# Designing a minibinder for a Tudor domain-containing protein

The target is a Tudor domain-containing protein from unclassified Bacteroidota.

Target sequence: MKKSILVILFIAFSAITFQSCKNNVNFKVGMTVAAKWTDNNYYLATITSINGDKYAVDYTDGSKGEVKATDLKVTNEKSELKAGNKVLAVWAGSKFYSGTIKEIKENGAVITWDDGTADSEVAFGKILKTE

Starting binder: QSPEEILEEREELLERRLEEYYAGRAGESFAQEILRDVEEFLRRYPVPAQEELEEAMRKITDPLSALKLLEAYIDEYERSIRRNQ

Predicted starting complex, target first:
Amino acid sequence: MKKSILVILFIAFSAITFQSCKNNVNFKVGMTVAAKWTDNNYYLATITSINGDKYAVDYTDGSKGEVKATDLKVTNEKSELKAGNKVLAVWAGSKFYSGTIKEIKENGAVITWDDGTADSEVAFGKILKTE
Amino acid sequence: QSPEEILEEREELLERRLEEYYAGRAGESFAQEILRDVEEFLRRYPVPAQEELEEAMRKITDPLSALKLLEAYIDEYERSIRRNQ
């Protein structure tokens, strides 16, 4: 697998590091999460088993992973989110990108993306607070 | 043509288009050219996130979003060929 300069250019608009909210210390099988993949980006996934400090995850594309707790972030419910929150959110596909919530709507939030792409609505379940 | 070769060709395309965009050489049809390529790629080499990418594609008119869609497709394709490897 090649990590081309292209990926680095888009990563420059997306912050992978963030102020971790480790408040959700109680990961459970079946939770929807952002899970770090081998390219160090976060992708939408579900926890399928927990064995000590190892978490098995199924990514939405059918691929599987085994990660540490520090590689996981639990997505936030509507009641936990408000305009102005800094977030990671799924733009299209399953990859999380950084942005800020502009507006909370019935079924999702409108995100202003850090990379300058046009605002778009993201469904709840695909958004997590970083600050 | 192998999945790895397809991936490499798509990554090279994205690199060229990003370079064109940031160098100020994107012409008037830049976004539409990229969207047409992504549409063909989705038809020939579908990915699990097919519907999400197609929905996003229908809303895109600007060059930067078109580039992001191409990158998103490539990420999803790479993940699909690397499954269980």

All structures and outcomes here come from computational prediction, not from experiment.

## Helix 4 and the loops

What does A72->V do in the binder's helix 4?

Result: It is expected to help, and this mutant becomes the parent, the design that later edits build on. Alanine only grazes the target's W91 and Y97, whereas valine packs against both. Its extra methyl groups probably fill space beside the rings.

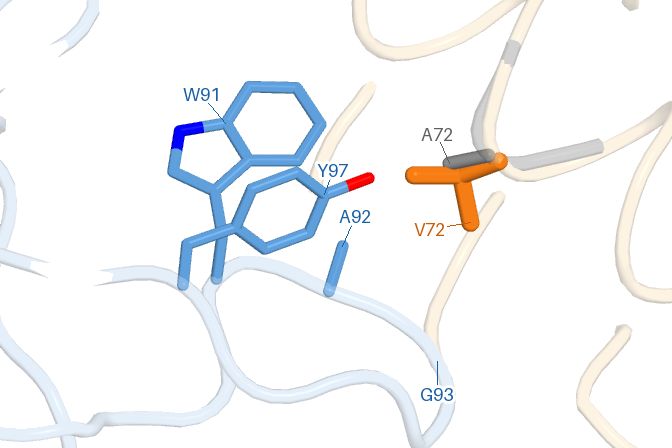
A72->V beside the target's W91 and Y97, with the old side chain gray, the new one orange and target residues blue. Each close-up shows one of several predicted models, with close polar atoms joined by dashes; the discussion ignores those that don't recur across predictions.

What about P48->A, in a binder loop?

Result: The mutant scores level with the parent and is not kept. Both residues rest against the target's D61, so the proline ring seems dispensable.

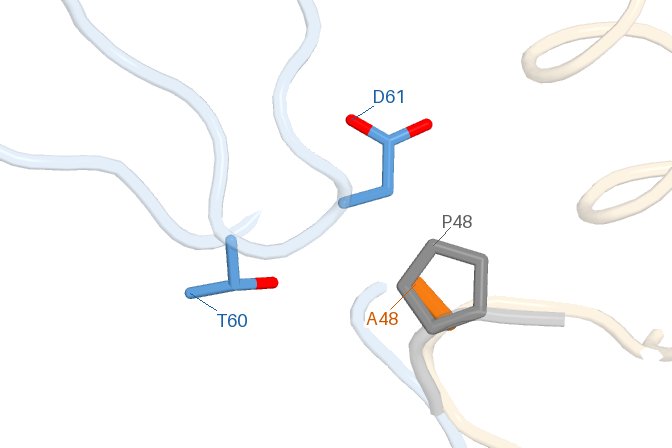
P48->A with the target's T60 and D61.

How does K68->Y/E71->R, in helix 4, fare?

Result: It scores far below the parent. Tyrosine keeps the lysine's packing but loses its salt bridge to the target's D115 and hydrogen bond to T117. Arginine gives up the glutamate's bonds to the target's K95 and Y97. Binder D75 picks up those two partners, apparently without making good the loss.

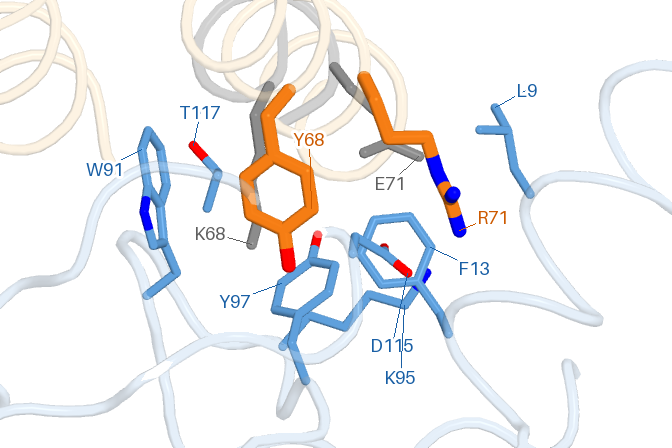
K68->Y/E71->R with the target's W91, K95, Y97, D115 and T117.

What follows from E15->M/L64->E/E76->M, in helices 1 and 4?

Result: These edits are expected to reduce affinity. Binder L64 packs on the target's G116 and T117, a contact that the charged glutamate does not hold. M76 forfeits hydrogen bonds to the target's S94, while position 15 has little contact to lose. The cost cannot be assigned to one edit.

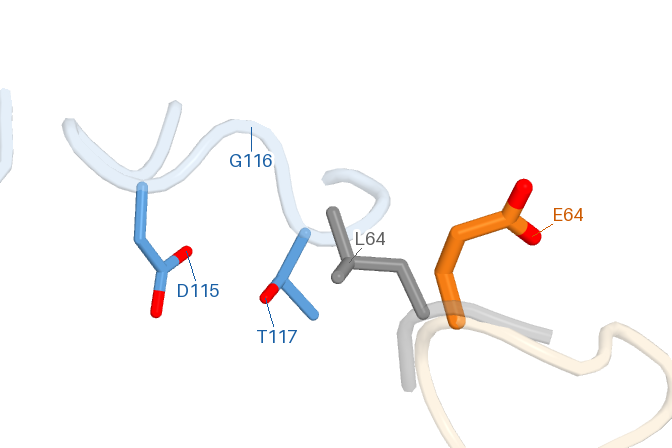
L64->E with the target's D115, G116 and T117.

## Helix 3 and the surrounding contacts

What happens with R10->A/P48->A/A56->V, in helix 1, a loop and helix 3?

Result: The combination is computed to be favorable and becomes the parent. Binder A56 only brushes the target's A92, but the larger valine reaches W91. That added hydrophobic packing is a plausible cause, since P48->A is neutral alone and position 10 is off the interface, though no mutant isolates it.

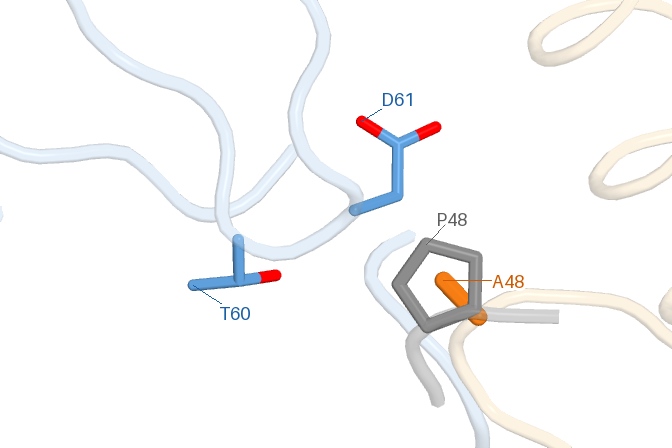
P48->A with the target's T60 and D61.

How does E11->T/L64->T/E78->W, in helices 1 and 4, compare?

Result: It is expected to hurt badly. The shorter, more polar T64 keeps the target's T117 but loses G116. Binder W78 gains packing on the target's W37, and position 11 makes no steady contact. Both replacements of L64 shed contacts, suggesting that leucine fits best, although each comes with other edits.

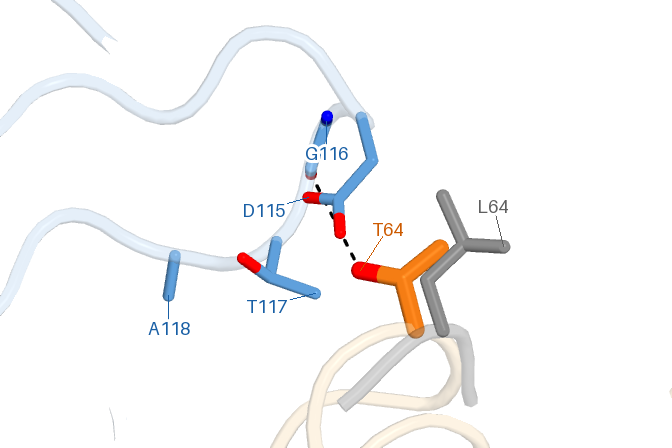
L64->T with the target's G116 and T117.

What does L14->F/K68->N/R79->K, also in helices 1 and 4, do?

Result: The mutant scores far below the parent, and its position on the target is uncertain. Asparagine is probably too short, and lacks the charge, to replace K68 at the target's D115. Lysine keeps R79's charge but lacks the flat guanidinium group that suits the target's W37 and Y43. Without a reliable structure, these remain inferences.

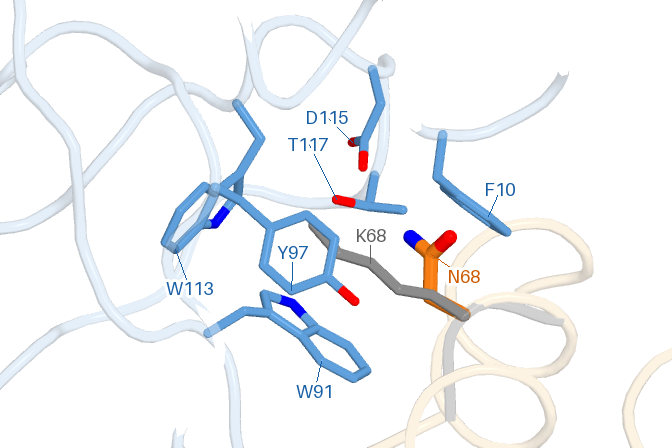
K68->N, laid onto the parent's pose, with the target's W91, Y97, D115 and T117.

## Helix 1 and the neighborhood of target W91

What about E11->L/I60->V, in helix 1 and a loop?

Result: No real change in affinity is expected, and the parent stays. L11 gains packing on the target's L6, while the shorter V60 loses W91. The two may cancel, or both may matter little.

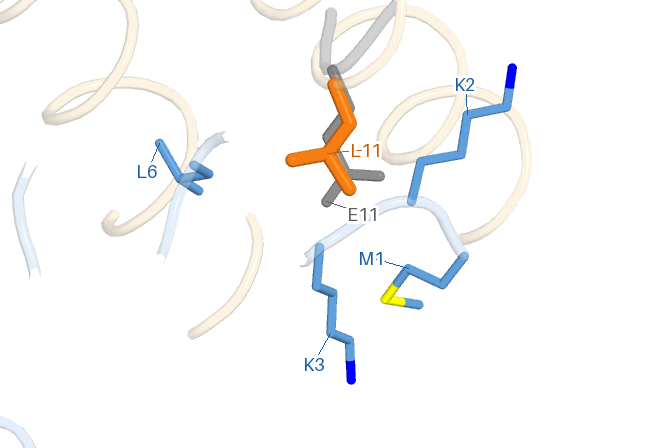
E11->L with the target's M1, K2, K3 and L6.

Does E8->D/L69->M/R82->S, in helices 1 and 4, change anything?

Result: It is computed to be neutral and is set aside. Methionine, also hydrophobic, packs on the target's W91 as leucine does. Binder position 8 has no steady contact, and R82 only skims the target's T38 in this parent.

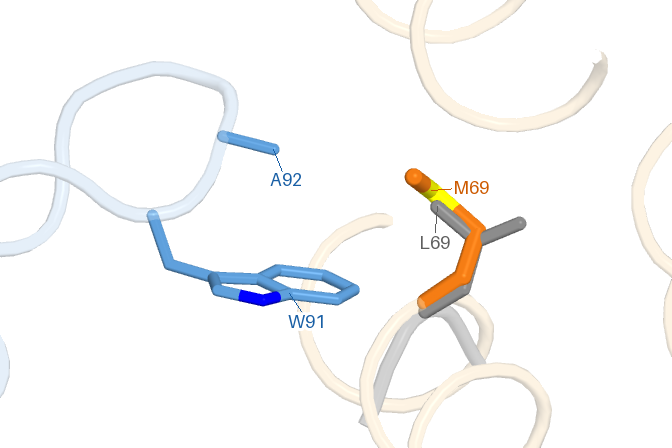
L69->M with the target's W91 and A92.

What comes of K68->F/I74->M/D75->S, all in helix 4?

Result: These edits are computed to be strongly unfavorable, and no dependable binding mode emerges. Phenylalanine cannot form K68's salt bridge or hydrogen bond, while binder I74 and D75 have little or no target contact here. All three mutants replacing K68 fall steeply, which implicates the lysine without isolating it.

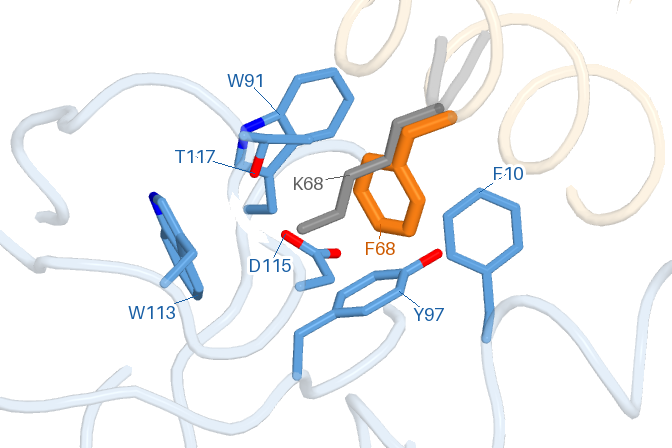
K68->F, laid onto the parent's pose, with the target's W91, Y97, D115 and T117.

## The helical bundle

How does L53->Q/I74->T, in helices 3 and 4, fare?

Result: A large drop in affinity is expected. Binder L53 only grazes the target's A92 and G93, and I74 has no steady contact, yet the interface shifts: binder E52 leaves A92 and G93 for the target's K126. Making two hydrophobic residues polar may disturb the binder's own packing.

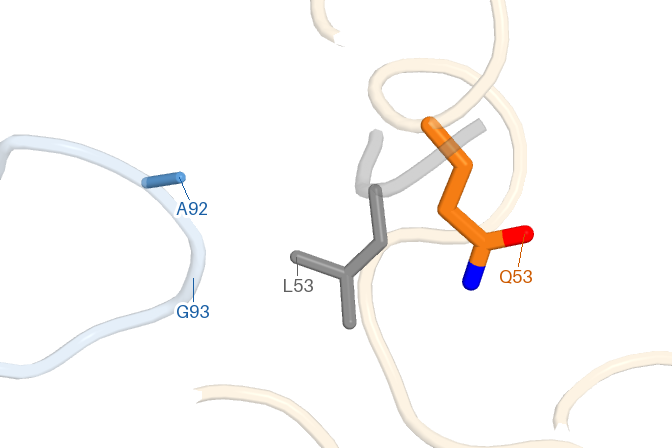
L53->Q with the target's A92 and G93.

What does E12->V do in helix 1?

Result: It scores about the same as the parent and is dropped. Neither side chain holds a contact with the target.

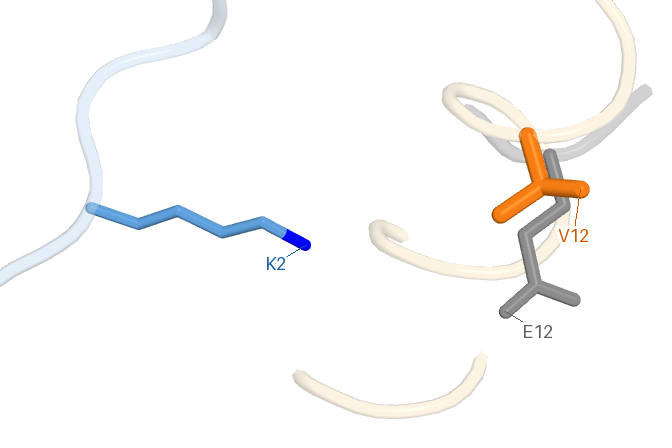
E12->V with the target's K2.

And D37->L/Y77->M, in helices 2 and 4?

Result: This mutant scores above the parent and replaces it. Neither position contacts the target steadily, and binder E76 even loses its hydrogen bonds to the target's S94, so the contacts do not explain the gain. Leucine favors a helix more than aspartate does, so an effect on the fold is possible.

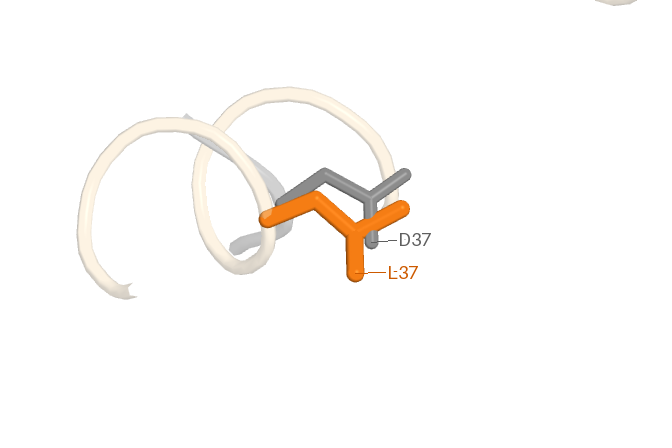
D37->L, with no target residue near enough to be drawn.

## Contacts along helices 1 and 4

What follows from L18->R/I34->V/Q50->A, in helices 1, 2 and 3?

Result: The edits are expected neither to help nor to hurt, so the parent stays. Arginine gives up L18's packing on the target's L9 and F10, which suggests that contact is optional. Binder positions 34 and 50 lie off the interface.

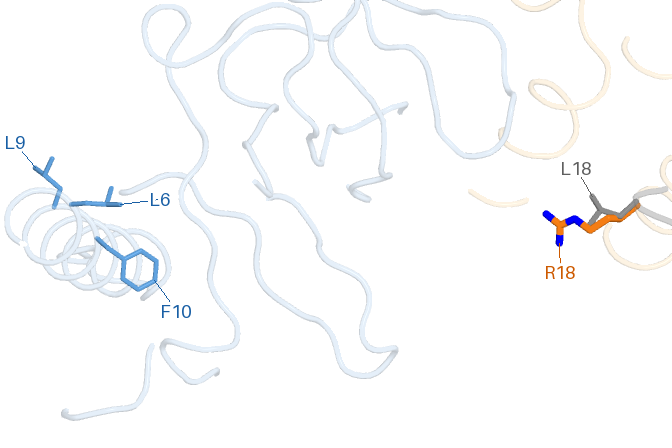
L18->R with the target's L6, L9 and F10.

How does E11->Y/L67->I/R83->D, in helices 1 and 4, compare?

Result: It is computed to be unfavorable. Binder R83 forms a salt bridge with the target's D61 and hydrogen bonds to its backbone and to S63. Aspartate reverses the charge and loses these, gaining a bond to the target's K64 backbone. I67 also loses the target's F10, and Y11's new packing on K3 apparently does not compensate.

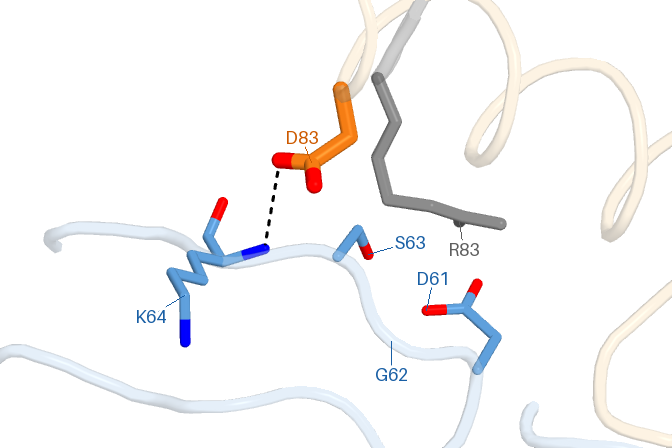
R83->D with the target's D61, G62, S63 and K64.

What happens with L67->H/L69->Q, in helix 4?

Result: The pair is expected to hurt severely, and the mutant cannot be placed reliably on the target. In the parent, these leucines pack on the target's F10 and W91, respectively. Polar replacements probably suit those rings poorly, consistent with the tolerance of methionine at 69.

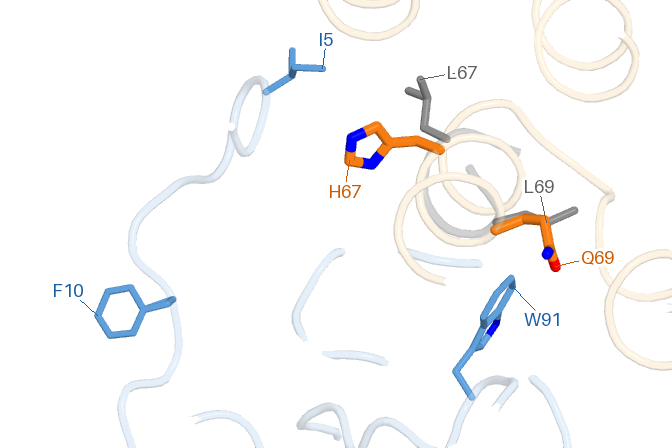
L67->H/L69->Q with the target's F10 and W91.

What does L18->K/E52->A/R83->L, in helices 1, 3 and 4, do?

Result: It scores far below the parent. L83 still packs on the target's G62 and S63 but loses the arginine's polar bonds, and A52 loses a hydrogen bond to the target's G93 backbone. K18 leaves the target's L9 and F10, but so does the tolerated R18, making the other two edits likelier causes.

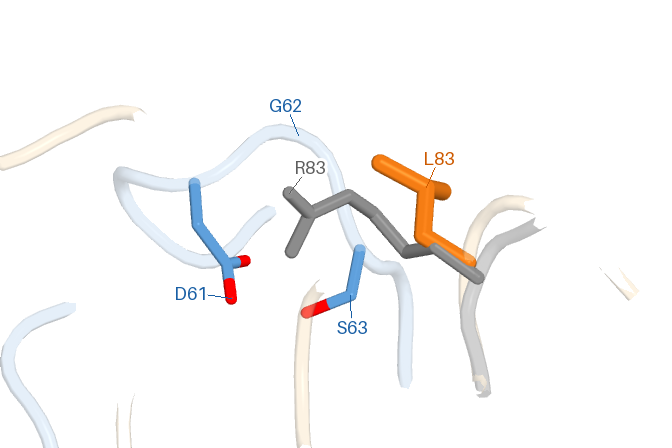
R83->L with the target's D61, G62 and S63.

## What this target wants

The best design carries R10->A/D37->L/P48->A/A56->V/A72->V/Y77->M. It scores far above the start, with a confidently predicted interface.

Final binder: QSPEEILEEAEELLERRLEEYYAGRAGESFAQEILRLVEEFLRRYPVAAQEELEEVMRKITDPLSALKLLEVYIDEMERSIRRNQ

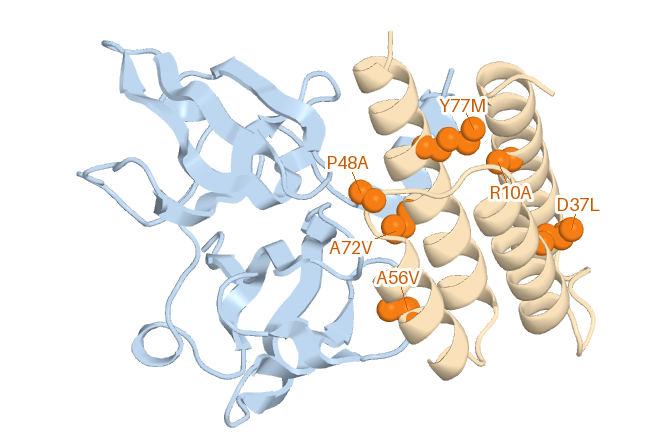
The final complex, with the target pale blue, the binder pale orange and side chains that differ from the start as orange spheres.

The predictions favor an interface carried by helix 4, with hydrophobic side chains against the target's aromatic rings. Binder V72 on W91 and Y97 is the one gain traced to a single edit. Leucine or methionine suits position 69, also on W91, while leucine suits 67 on F10 and 64 on G116 and T117. V56 may help, though it holds no steady contact in the final model.

Around that packing, they favor matched charges: binder K68 with the target's D115, E71 with K95, and R79 and R83 with D61. Binder E52 adds a hydrogen bond to the target's G93 backbone. Helix 1 contacts appear more forgiving.

Judging from mutants with several edits, the predictions argue against removing or reversing those charges, against an aromatic ring in place of K68, and against polar residues at binder positions 64, 67 and 69, or at 53 and 74, where hydrophobic side chains may support the fold.